# Editing a Minibinder Against a Bacterial CBS Domain-Containing Protein

Target sequence: MPGKVSDYMTRKLITISPEKGIREAYFLMRDKDIRHLPVVENDALVGIISDRQLRRPNWADESPDIEHPYLLSDDLTVGDVMIKDIITCHTYETLSKANQKLLDHNIGAMPVLDKTGDLVGMLSAVDLLAALQDILKREKSQKKLRT

Starting binder: HKRESWVFRFKGYDVSAVIEPGPDDPDDFRIVELRAFRPPMSPADRAEAARLAAEAIARARAQ

Predicted starting complex, target first:
Amino acid sequence: MPGKVSDYMTRKLITISPEKGIREAYFLMRDKDIRHLPVVENDALVGIISDRQLRRPNWADESPDIEHPYLLSDDLTVGDVMIKDIITCHTYETLSKANQKLLDHNIGAMPVLDKTGDLVGMLSAVDLLAALQDILKREKSQKKLRT
Amino acid sequence: HKRESWVFRFKGYDVSAVIEPGPDDPDDFRIVELRAFRPPMSPADRAEAARLAAEAIARARAQ
């Protein structure tokens, strides 16, 4: 897969600090239409949280009605539930390598660091679909040129 | 009298309800906020969601 992480990563970062409640994290993700939040404390990446860590049961997506409401705990913080073993990639990495990381770790997104280790973006499966679409367009154009 | 956030699906919407337990009886709660994340939800759907949410949340809290 041609291209670099920096070519397709999402640069508009929305982050949360670890002392915030999981209610605030849930509403932030829904309000911003994002599924993953990097957790930052003192300008450092300290974790990642997704809507899966907010105790959303898998069956809630399969239920067509409000038969199974669930409580968002109001006494848990982002720090209590975040993943601390953070899988990241770098801006200079190839998309092929970054895609393999997402697959190998069974994750939908990861934070992107620059050469200095600063958090500068997020790379998601959706970003990789955009890259795939660009590749398919180029292959179609190149086939027309060779035919 | 701490507020609770409950989440559920209703007619394809992701919905949250914030409830406030009563000062004298925590099982006598009211919905103080109802939010859908794929707006707009029709007024009729919103009213139905509020009624069904109250019943479903009461059952879940009793367990």

All structures and binding effects described here came from computation rather than measurement.

## F8L/F37A/A49K

With F8L/F37A/A49K, the binder's predicted hold on the target loosened. The edits removed aromatic rings from its first and third strands and added a charge to its helix. Neither the starting design nor this variant had a reliable docking position, so contacts could not explain the difference.

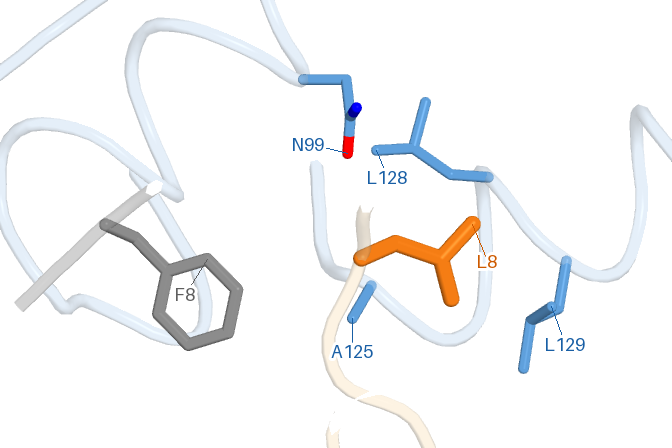
F8L is shown near target Asn99, Ala125, Leu128 and Leu129, with the old binder overlaid on the new pose, the old side chain gray, the new one orange and target residues blue. Throughout, dashed lines are the polar contacts of just the one model drawn; a bond that most other predictions lack is treated as absent in the text.

## K2Q/D14L/S16F/A60V

K2Q/D14L/S16F/A60V was predicted to destabilize binding. It placed two hydrophobic side chains on the binder's second strand, with further changes in the opening loop and helix. Placement stayed uncertain, and the starting design remained the current lead.

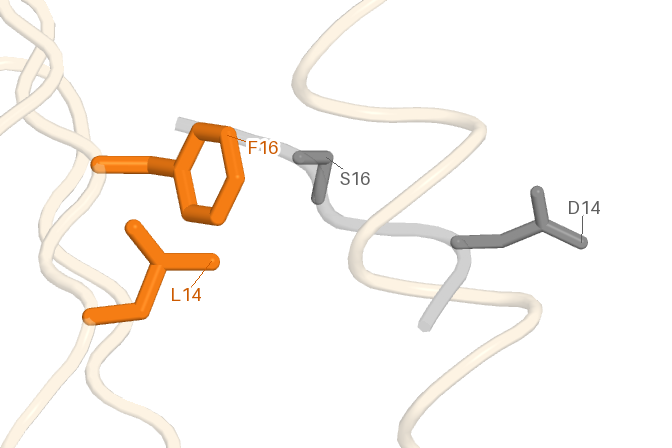
D14L and S16F are shown in an overlay of the two binders, with no target residue near enough to draw.

## E4I/S16M

Variant E4I/S16M had lower predicted affinity than the current lead. Polar residues on the binder's first two strands became hydrophobic, but no dependable pose emerged to suggest why this hurt.

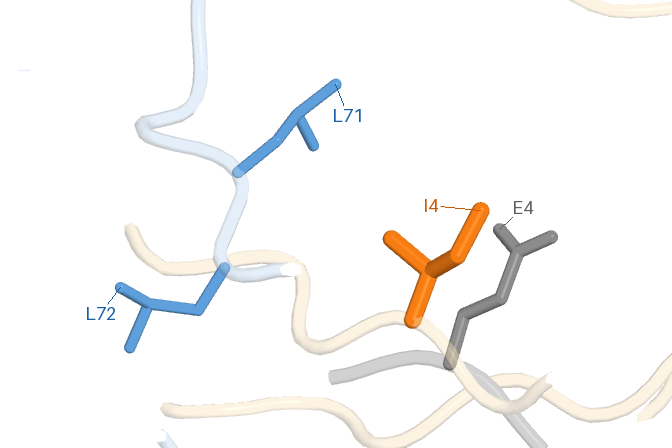
E4I is shown beside target Leu71 and Leu72.

## S5I/F37Y/A53G

Owing to S5I/F37Y/A53G, the modelled complex strengthened greatly, and this variant became the current lead. The binder now had a well-defined pose. Its Ile5, on the first strand, nestled against target Arg23, Tyr26, Phe27 and Leu72, and formed a backbone hydrogen bond with that leucine. Binder Tyr37 rested against target Arg55, while Gly53 in the helix only grazed target Ile66.

Isoleucine favors strand geometry and offers a nonpolar surface that serine lacks, which plausibly suited this aromatic patch. The three edits arrived together, however, so none could claim the gain alone.

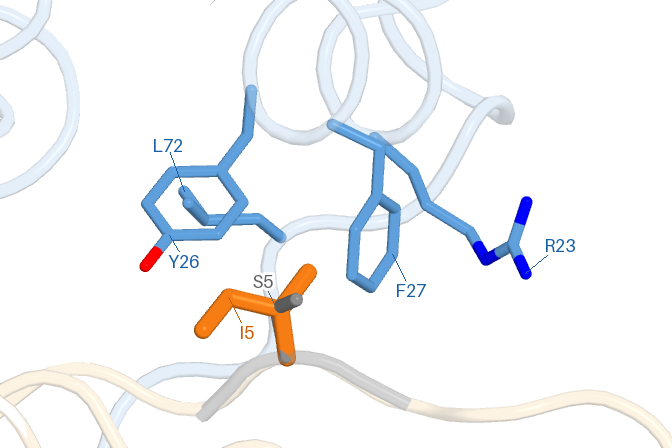
S5I is shown among target Arg23, Tyr26, Phe27 and Leu72, with the old binder overlaid on the new pose.

## V7L/A62R

The predicted interface for V7L/A62R was far worse than that of the current lead, and the pose became uncertain. Binder Val7 had touched target Arg55, Pro57, Tyr70 and Leu72 while pairing its backbone with Tyr70. Binder Ala62 had made no lasting contact. This made position 7 the likelier cause: leucine reaches farther and branches later than valine, and may have fitted poorly.

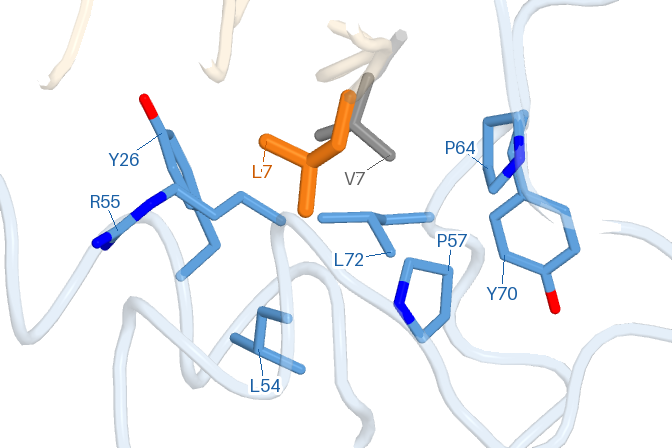
V7L is overlaid on the earlier pose, near target Arg55, Pro57, Tyr70 and Leu72.

## E33Q/A50V

With E33Q/A50V, the predicted hold on the target tightened, and both edits were carried forward. On the binder's third strand, Glu33 had formed a salt bridge with target Arg30, and Gln33 made a hydrogen bond to it instead. Helix position 50 stayed clear of the target before and after.

A neutral amide can accept a hydrogen bond from arginine at a lower cost in shed water than a carboxylate pays. That may have helped, or Val50 may have acted through the binder's fold.

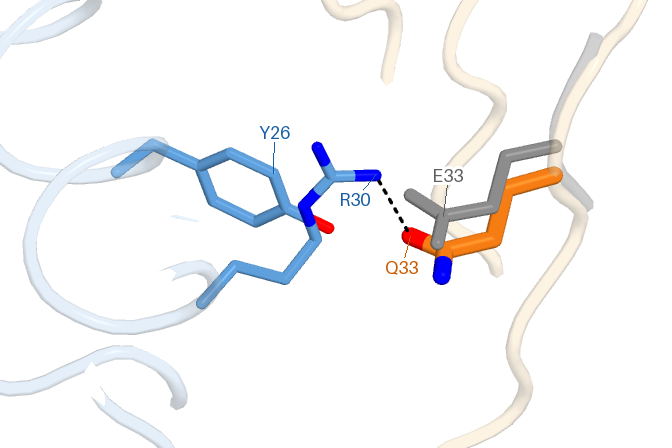
E33Q is shown with target Tyr26 and Arg30.

## K2M/S16A/A56T/R59S

K2M/S16A/A56T/R59S was strongly destabilizing for predicted binding and left no reliable pose. Binder Lys2 had lain against the similarly charged target Arg23, and Ser16 had hydrogen-bonded to target Tyr26. In the binder's helix, Ala56 had touched target Glu67 and Pro69, and Arg59 had formed a salt bridge with Glu67. Removing a hydroxyl partner and a charge pair may have outweighed any relief from repulsion at position 2.

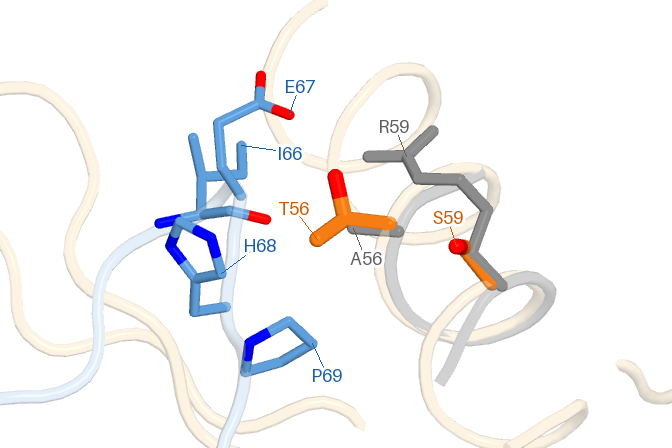
A56T and R59S are overlaid on the earlier pose, beside target Ile66, Glu67, His68 and Pro69.

## D14E/Y37M/A56L/I57W

Variant D14E/Y37M/A56L/I57W had much lower predicted affinity than the current lead and could not be placed with confidence. Binder Asp14 had formed a salt bridge with target Arg56, and Tyr37 had leaned on target Arg52 and Arg55. Binder Ala56 and Ile57 had both met target Pro69. Enlarging these two helix residues may have crowded the target's loop, although the longer acid or the lost ring could also have mattered.

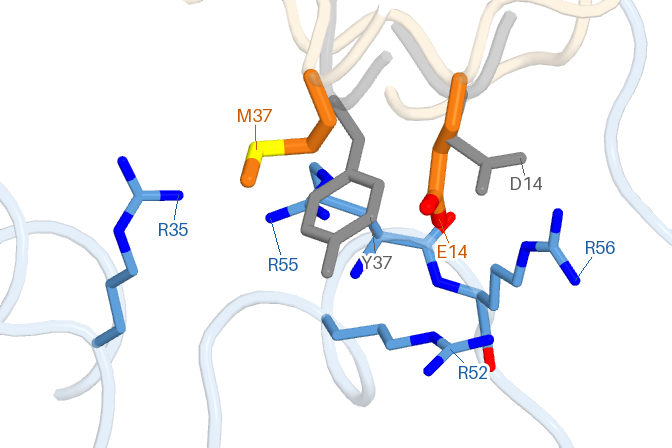
D14E and Y37M are overlaid on the earlier pose, near target Arg35, Arg52, Arg55 and Arg56.

## K2E/F8Y/V18A

Owing to K2E/F8Y/V18A, the modelled complex weakened sharply. Binder Phe8 had spread across target Pro64, Asp65, Ile66 and Pro69, whereas Tyr8 retained only Ile66 and Pro69. Ala18 no longer reached target Phe27 as Val18 had, and Glu2 left target Arg23 despite its opposite charge.

Binder Tyr37 gained contact with target Arg30, but Ile5 lost target Tyr26, and Val7 lost target Arg55 and Pro57. The cost probably came from this widespread thinning of the packing.

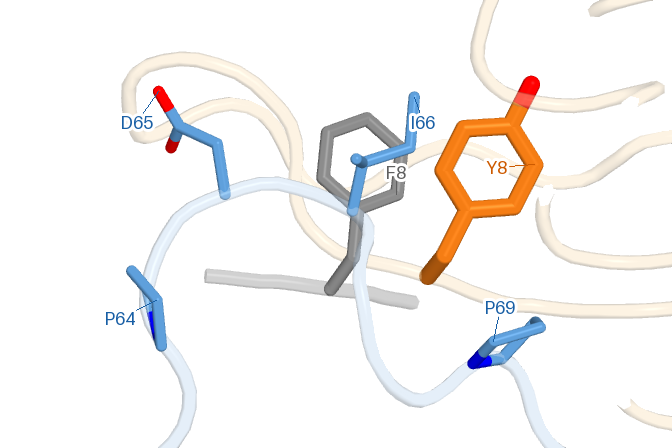
F8Y is shown against target Pro64, Asp65, Ile66 and Pro69.

## I5L/V7T/F10I/S16Y

The interface for I5L/V7T/F10I/S16Y was predicted to be far worse than the current lead's, with no settled pose. The edits reshaped binder Ile5, put a hydroxyl into the largely nonpolar site of Val7, and removed the Phe10 ring that had touched target Ile66. They also replaced binder Ser16, the hydrogen-bond partner of target Tyr26, with a bulky ring. Any of these could have disrupted the fit.

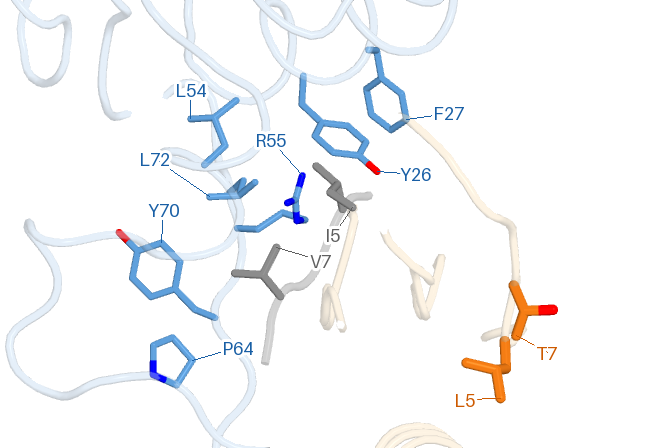
V7T and I5L are overlaid on the earlier pose, among target Tyr26, Phe27, Arg55, Tyr70 and Leu72.

## K2I/V7L

With K2I/V7L, the predicted hold loosened greatly. Binder Leu7 kept the backbone bond to target Tyr70 and still touched it and Arg55, but lost Pro57 and Leu72. Binder Ile2 only brushed target Arg23, and Ala56 slipped away from target Glu67. V7L had now accompanied large losses alongside different edits, suggesting that this site favored valine's compact shape.

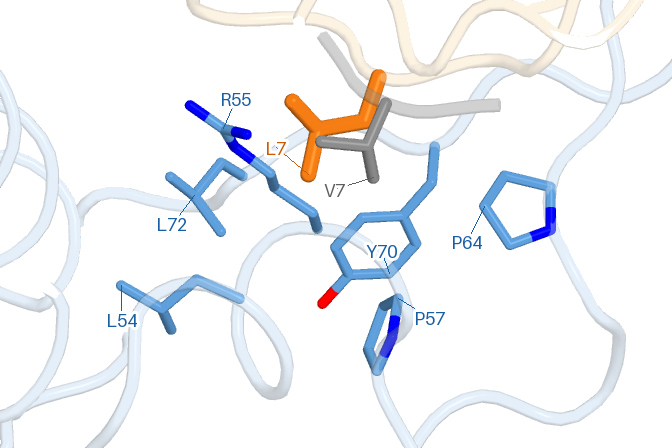
V7L is shown near target Arg55, Pro57, Tyr70 and Leu72.

## E4D/P39R

E4D/P39R was computed to destabilize binding. Binder Asp4 touched target Leu71 just as Glu4 had, and loop position 39 made no persistent contact in either form. Binder Val7 lost target Pro57. These contacts explained little, though replacing proline may have made the binder's loop less rigid.

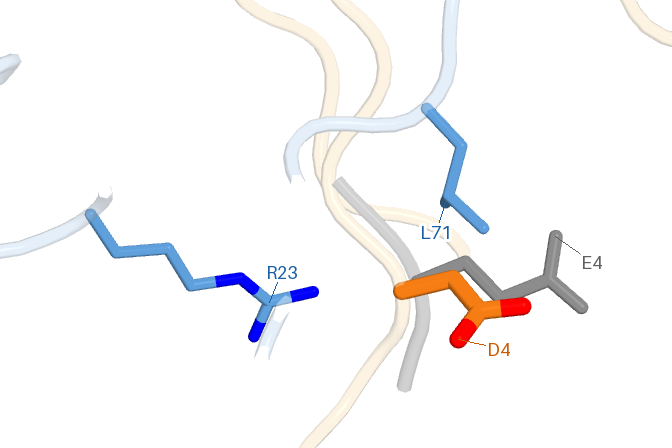
E4D is shown near target Arg23 and Leu71, with the old binder overlaid on the new pose.

## R3E/I5L/R35V

Variant R3E/I5L/R35V had lower predicted affinity than the current lead. Binder Glu3 kept the backbone hydrogen bond to target Arg23 and the contact with Phe27, and added a salt bridge to Arg30. Binder His1 gained a backbone hydrogen bond to target Arg23 as Lys2 moved away.

However, binder Leu5 retained target Tyr26 and Leu72 but lost Arg23 and Phe27, and Val35 gave up the contact Arg35 had made with target Arg30. The new polar interactions apparently did not repay the lost packing.

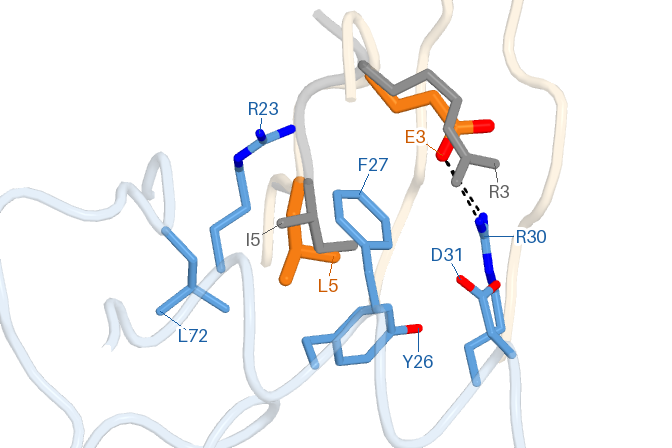
I5L and R3E are shown with target Arg23, Tyr26, Phe27, Arg30, Asp31 and Leu72.

## R3H/E4M/V18Y/L52R

Owing to R3H/E4M/V18Y/L52R, the predicted complex weakened markedly and lost its defined pose. Binder Arg3 and Val18 had both touched target Phe27, Glu4 had met target Leu71, and Leu52 had rested on target Ile66. A large ring at position 18 and a charge against the nonpolar Ile66 were both plausible liabilities, but their effects could not be separated.

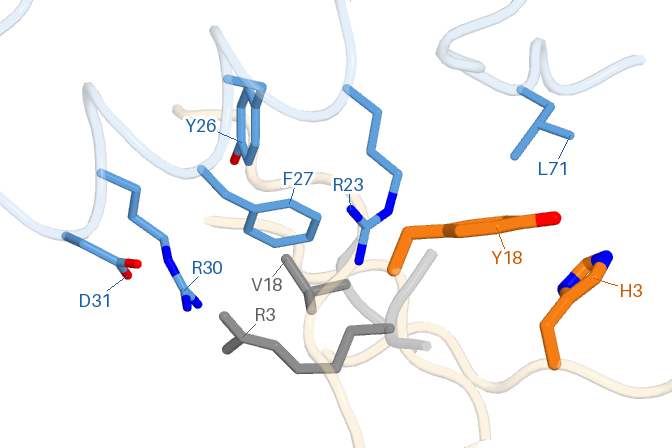
R3H and V18Y are overlaid on the earlier pose, near target Arg23, Tyr26, Phe27, Arg30 and Asp31.

## E4L/F8M/F10V

The predicted interface for E4L/F8M/F10V fell far below that of the current lead, and docking became unreliable. Besides changing the residue beside target Leu71, the variant removed both binder rings that had contacted target Ile66. Flexible methionine and small valine probably could not supply the broad surfaces that the phenylalanines had offered this loop.

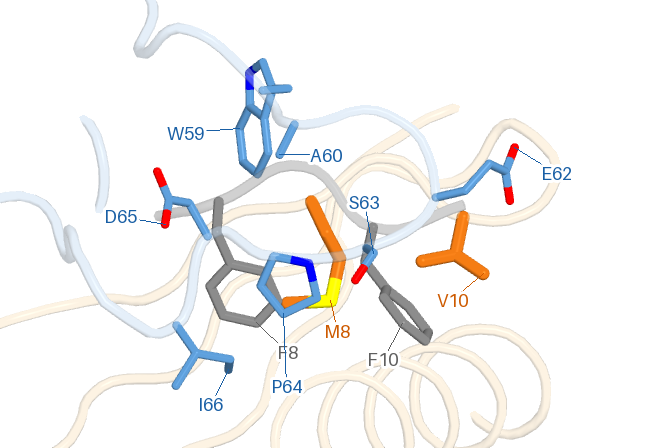
F8M and F10V are shown near target Trp59, Pro64, Asp65 and Ile66.

## E4D/S16D/A36S/Y37H

With E4D/S16D/A36S/Y37H, the predicted hold tightened, and all four edits passed into the current lead. Binder Asp4 kept target Leu71 and added a salt bridge to Arg23. Binder Asp16 preserved the hydrogen bond to target Tyr26, packed against it, and formed a salt bridge with Arg30. Binder His37 retained target Arg55 but not Arg52, Ser36 made no stable contact, and Val7 lost target Pro57.

Short acids seemed to suit this arginine-bearing target helix. Yet E4D had earlier appeared in a less favorable variant without its salt bridge, so any benefit probably depended on context.

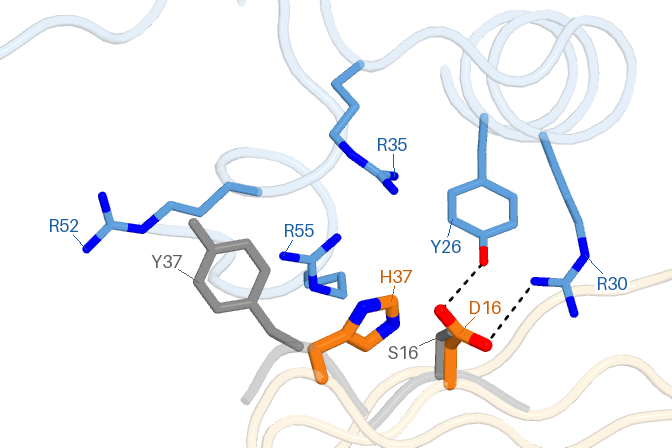
S16D and Y37H are shown with target Tyr26, Arg30, Arg35, Arg52 and Arg55.

## K2P/I5T/Q33E

K2P/I5T/Q33E was predicted to destabilize binding severely. Binder Thr5 kept its backbone bond and contact with target Leu72 but lost Tyr26 and Phe27, consistent with threonine being too small and polar for that patch. Binder Pro2 left target Arg23, and Glu33 did not recover its former salt bridge, losing target Arg30 altogether. Elsewhere, binder Arg3 lost a salt bridge to target Asp31, Phe8 lost target Pro64, and Arg35 lost target Arg30.

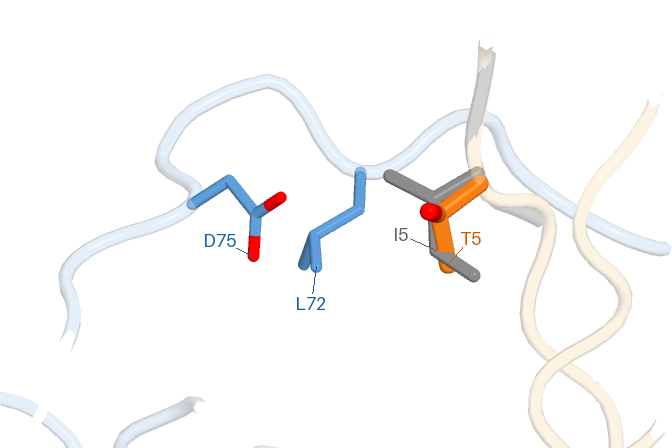
I5T is shown near target Leu72 and Asp75, with the old binder overlaid on the new pose.

## W6L/V7I/F8M

Variant W6L/V7I/F8M had far lower predicted affinity than the current lead. Binder Leu6 touched target Pro69, Tyr70 and Leu71, as Trp6 had. Ile7 kept its backbone pairing but lost target Leu72, and Met8 retained only target Pro69 from the phenylalanine's broad footprint.

Binder Arg3 and Arg9 lost backbone hydrogen bonds to target Arg23 and Pro64, respectively, and Asp14 switched its salt bridge from target Arg56 to Arg55. The altered side chains may have unseated the strand at both ends.

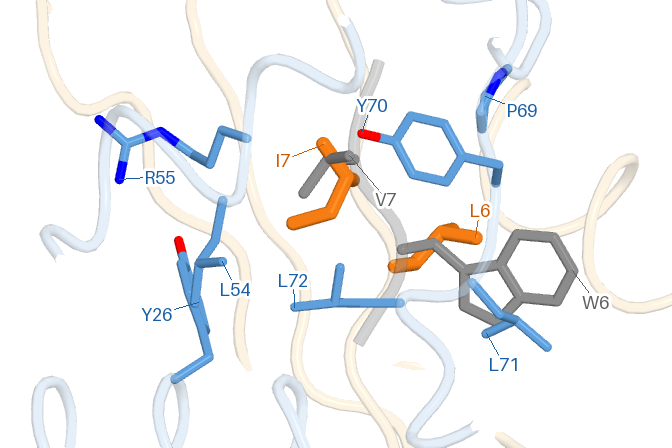
V7I and W6L are shown with target Arg55, Pro69, Tyr70, Leu71 and Leu72.

## The final design

The best design overall was the E4D/S16D/A36S/Y37H variant. Relative to the start, it carried E4D/S5I/S16D/E33Q/A36S/F37H/A50V/A53G, with a confidently modelled interface and far better predicted binding.

Final sequence: HKRDIWVFRFKGYDVDAVIEPGPDDPDDFRIVQLRSHRPPMSPADRAEAVRLGAEAIARARAQ

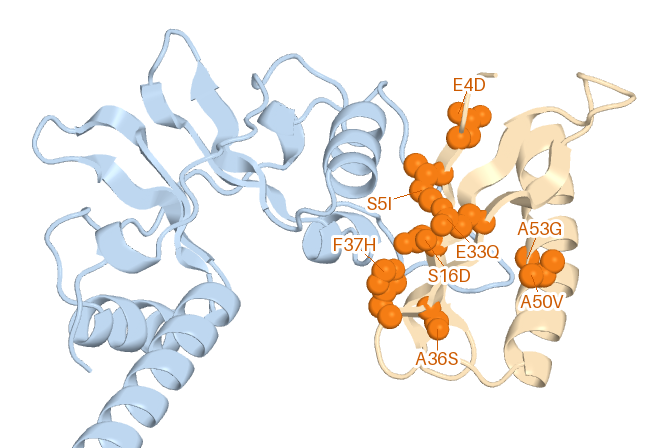
The final complex is shown with the target pale blue, the binder pale orange and the side chains that differ from the start as orange spheres.

## What this target wants from a binder

The predictions favored a first strand whose backbone paired with target Leu72, Tyr70, Ile66 and Pro64, supported by closely fitted hydrophobic side chains. Binder Ile5 covered target Tyr26, Phe27 and Leu72, Trp6 lay along target Pro69 to Leu71, and compact Val7 fitted among target Arg55, Tyr70 and Leu72. Binder Phe8 and Phe10 presented rings to the loop around target Ile66. Binder Val18 added packing on target Phe27, while Leu52, Ala56 and Ile57 met the loop from the helix.

Around this core, the predictions favored short acids at binder positions 4, 14 and 16, facing target Arg23, Arg56 and Arg30, respectively. A neutral amide at binder position 33 also engaged target Arg30, and a ring at position 37 met target Arg55.

The changes to avoid, judging by the predictions, were even conservative replacements of binder Ile5, Val7 or Phe8, extra bulk at position 56, and new charge pairs gained at the expense of packing. Because every variant combined edits, these preferences remained inferences from recurring patterns.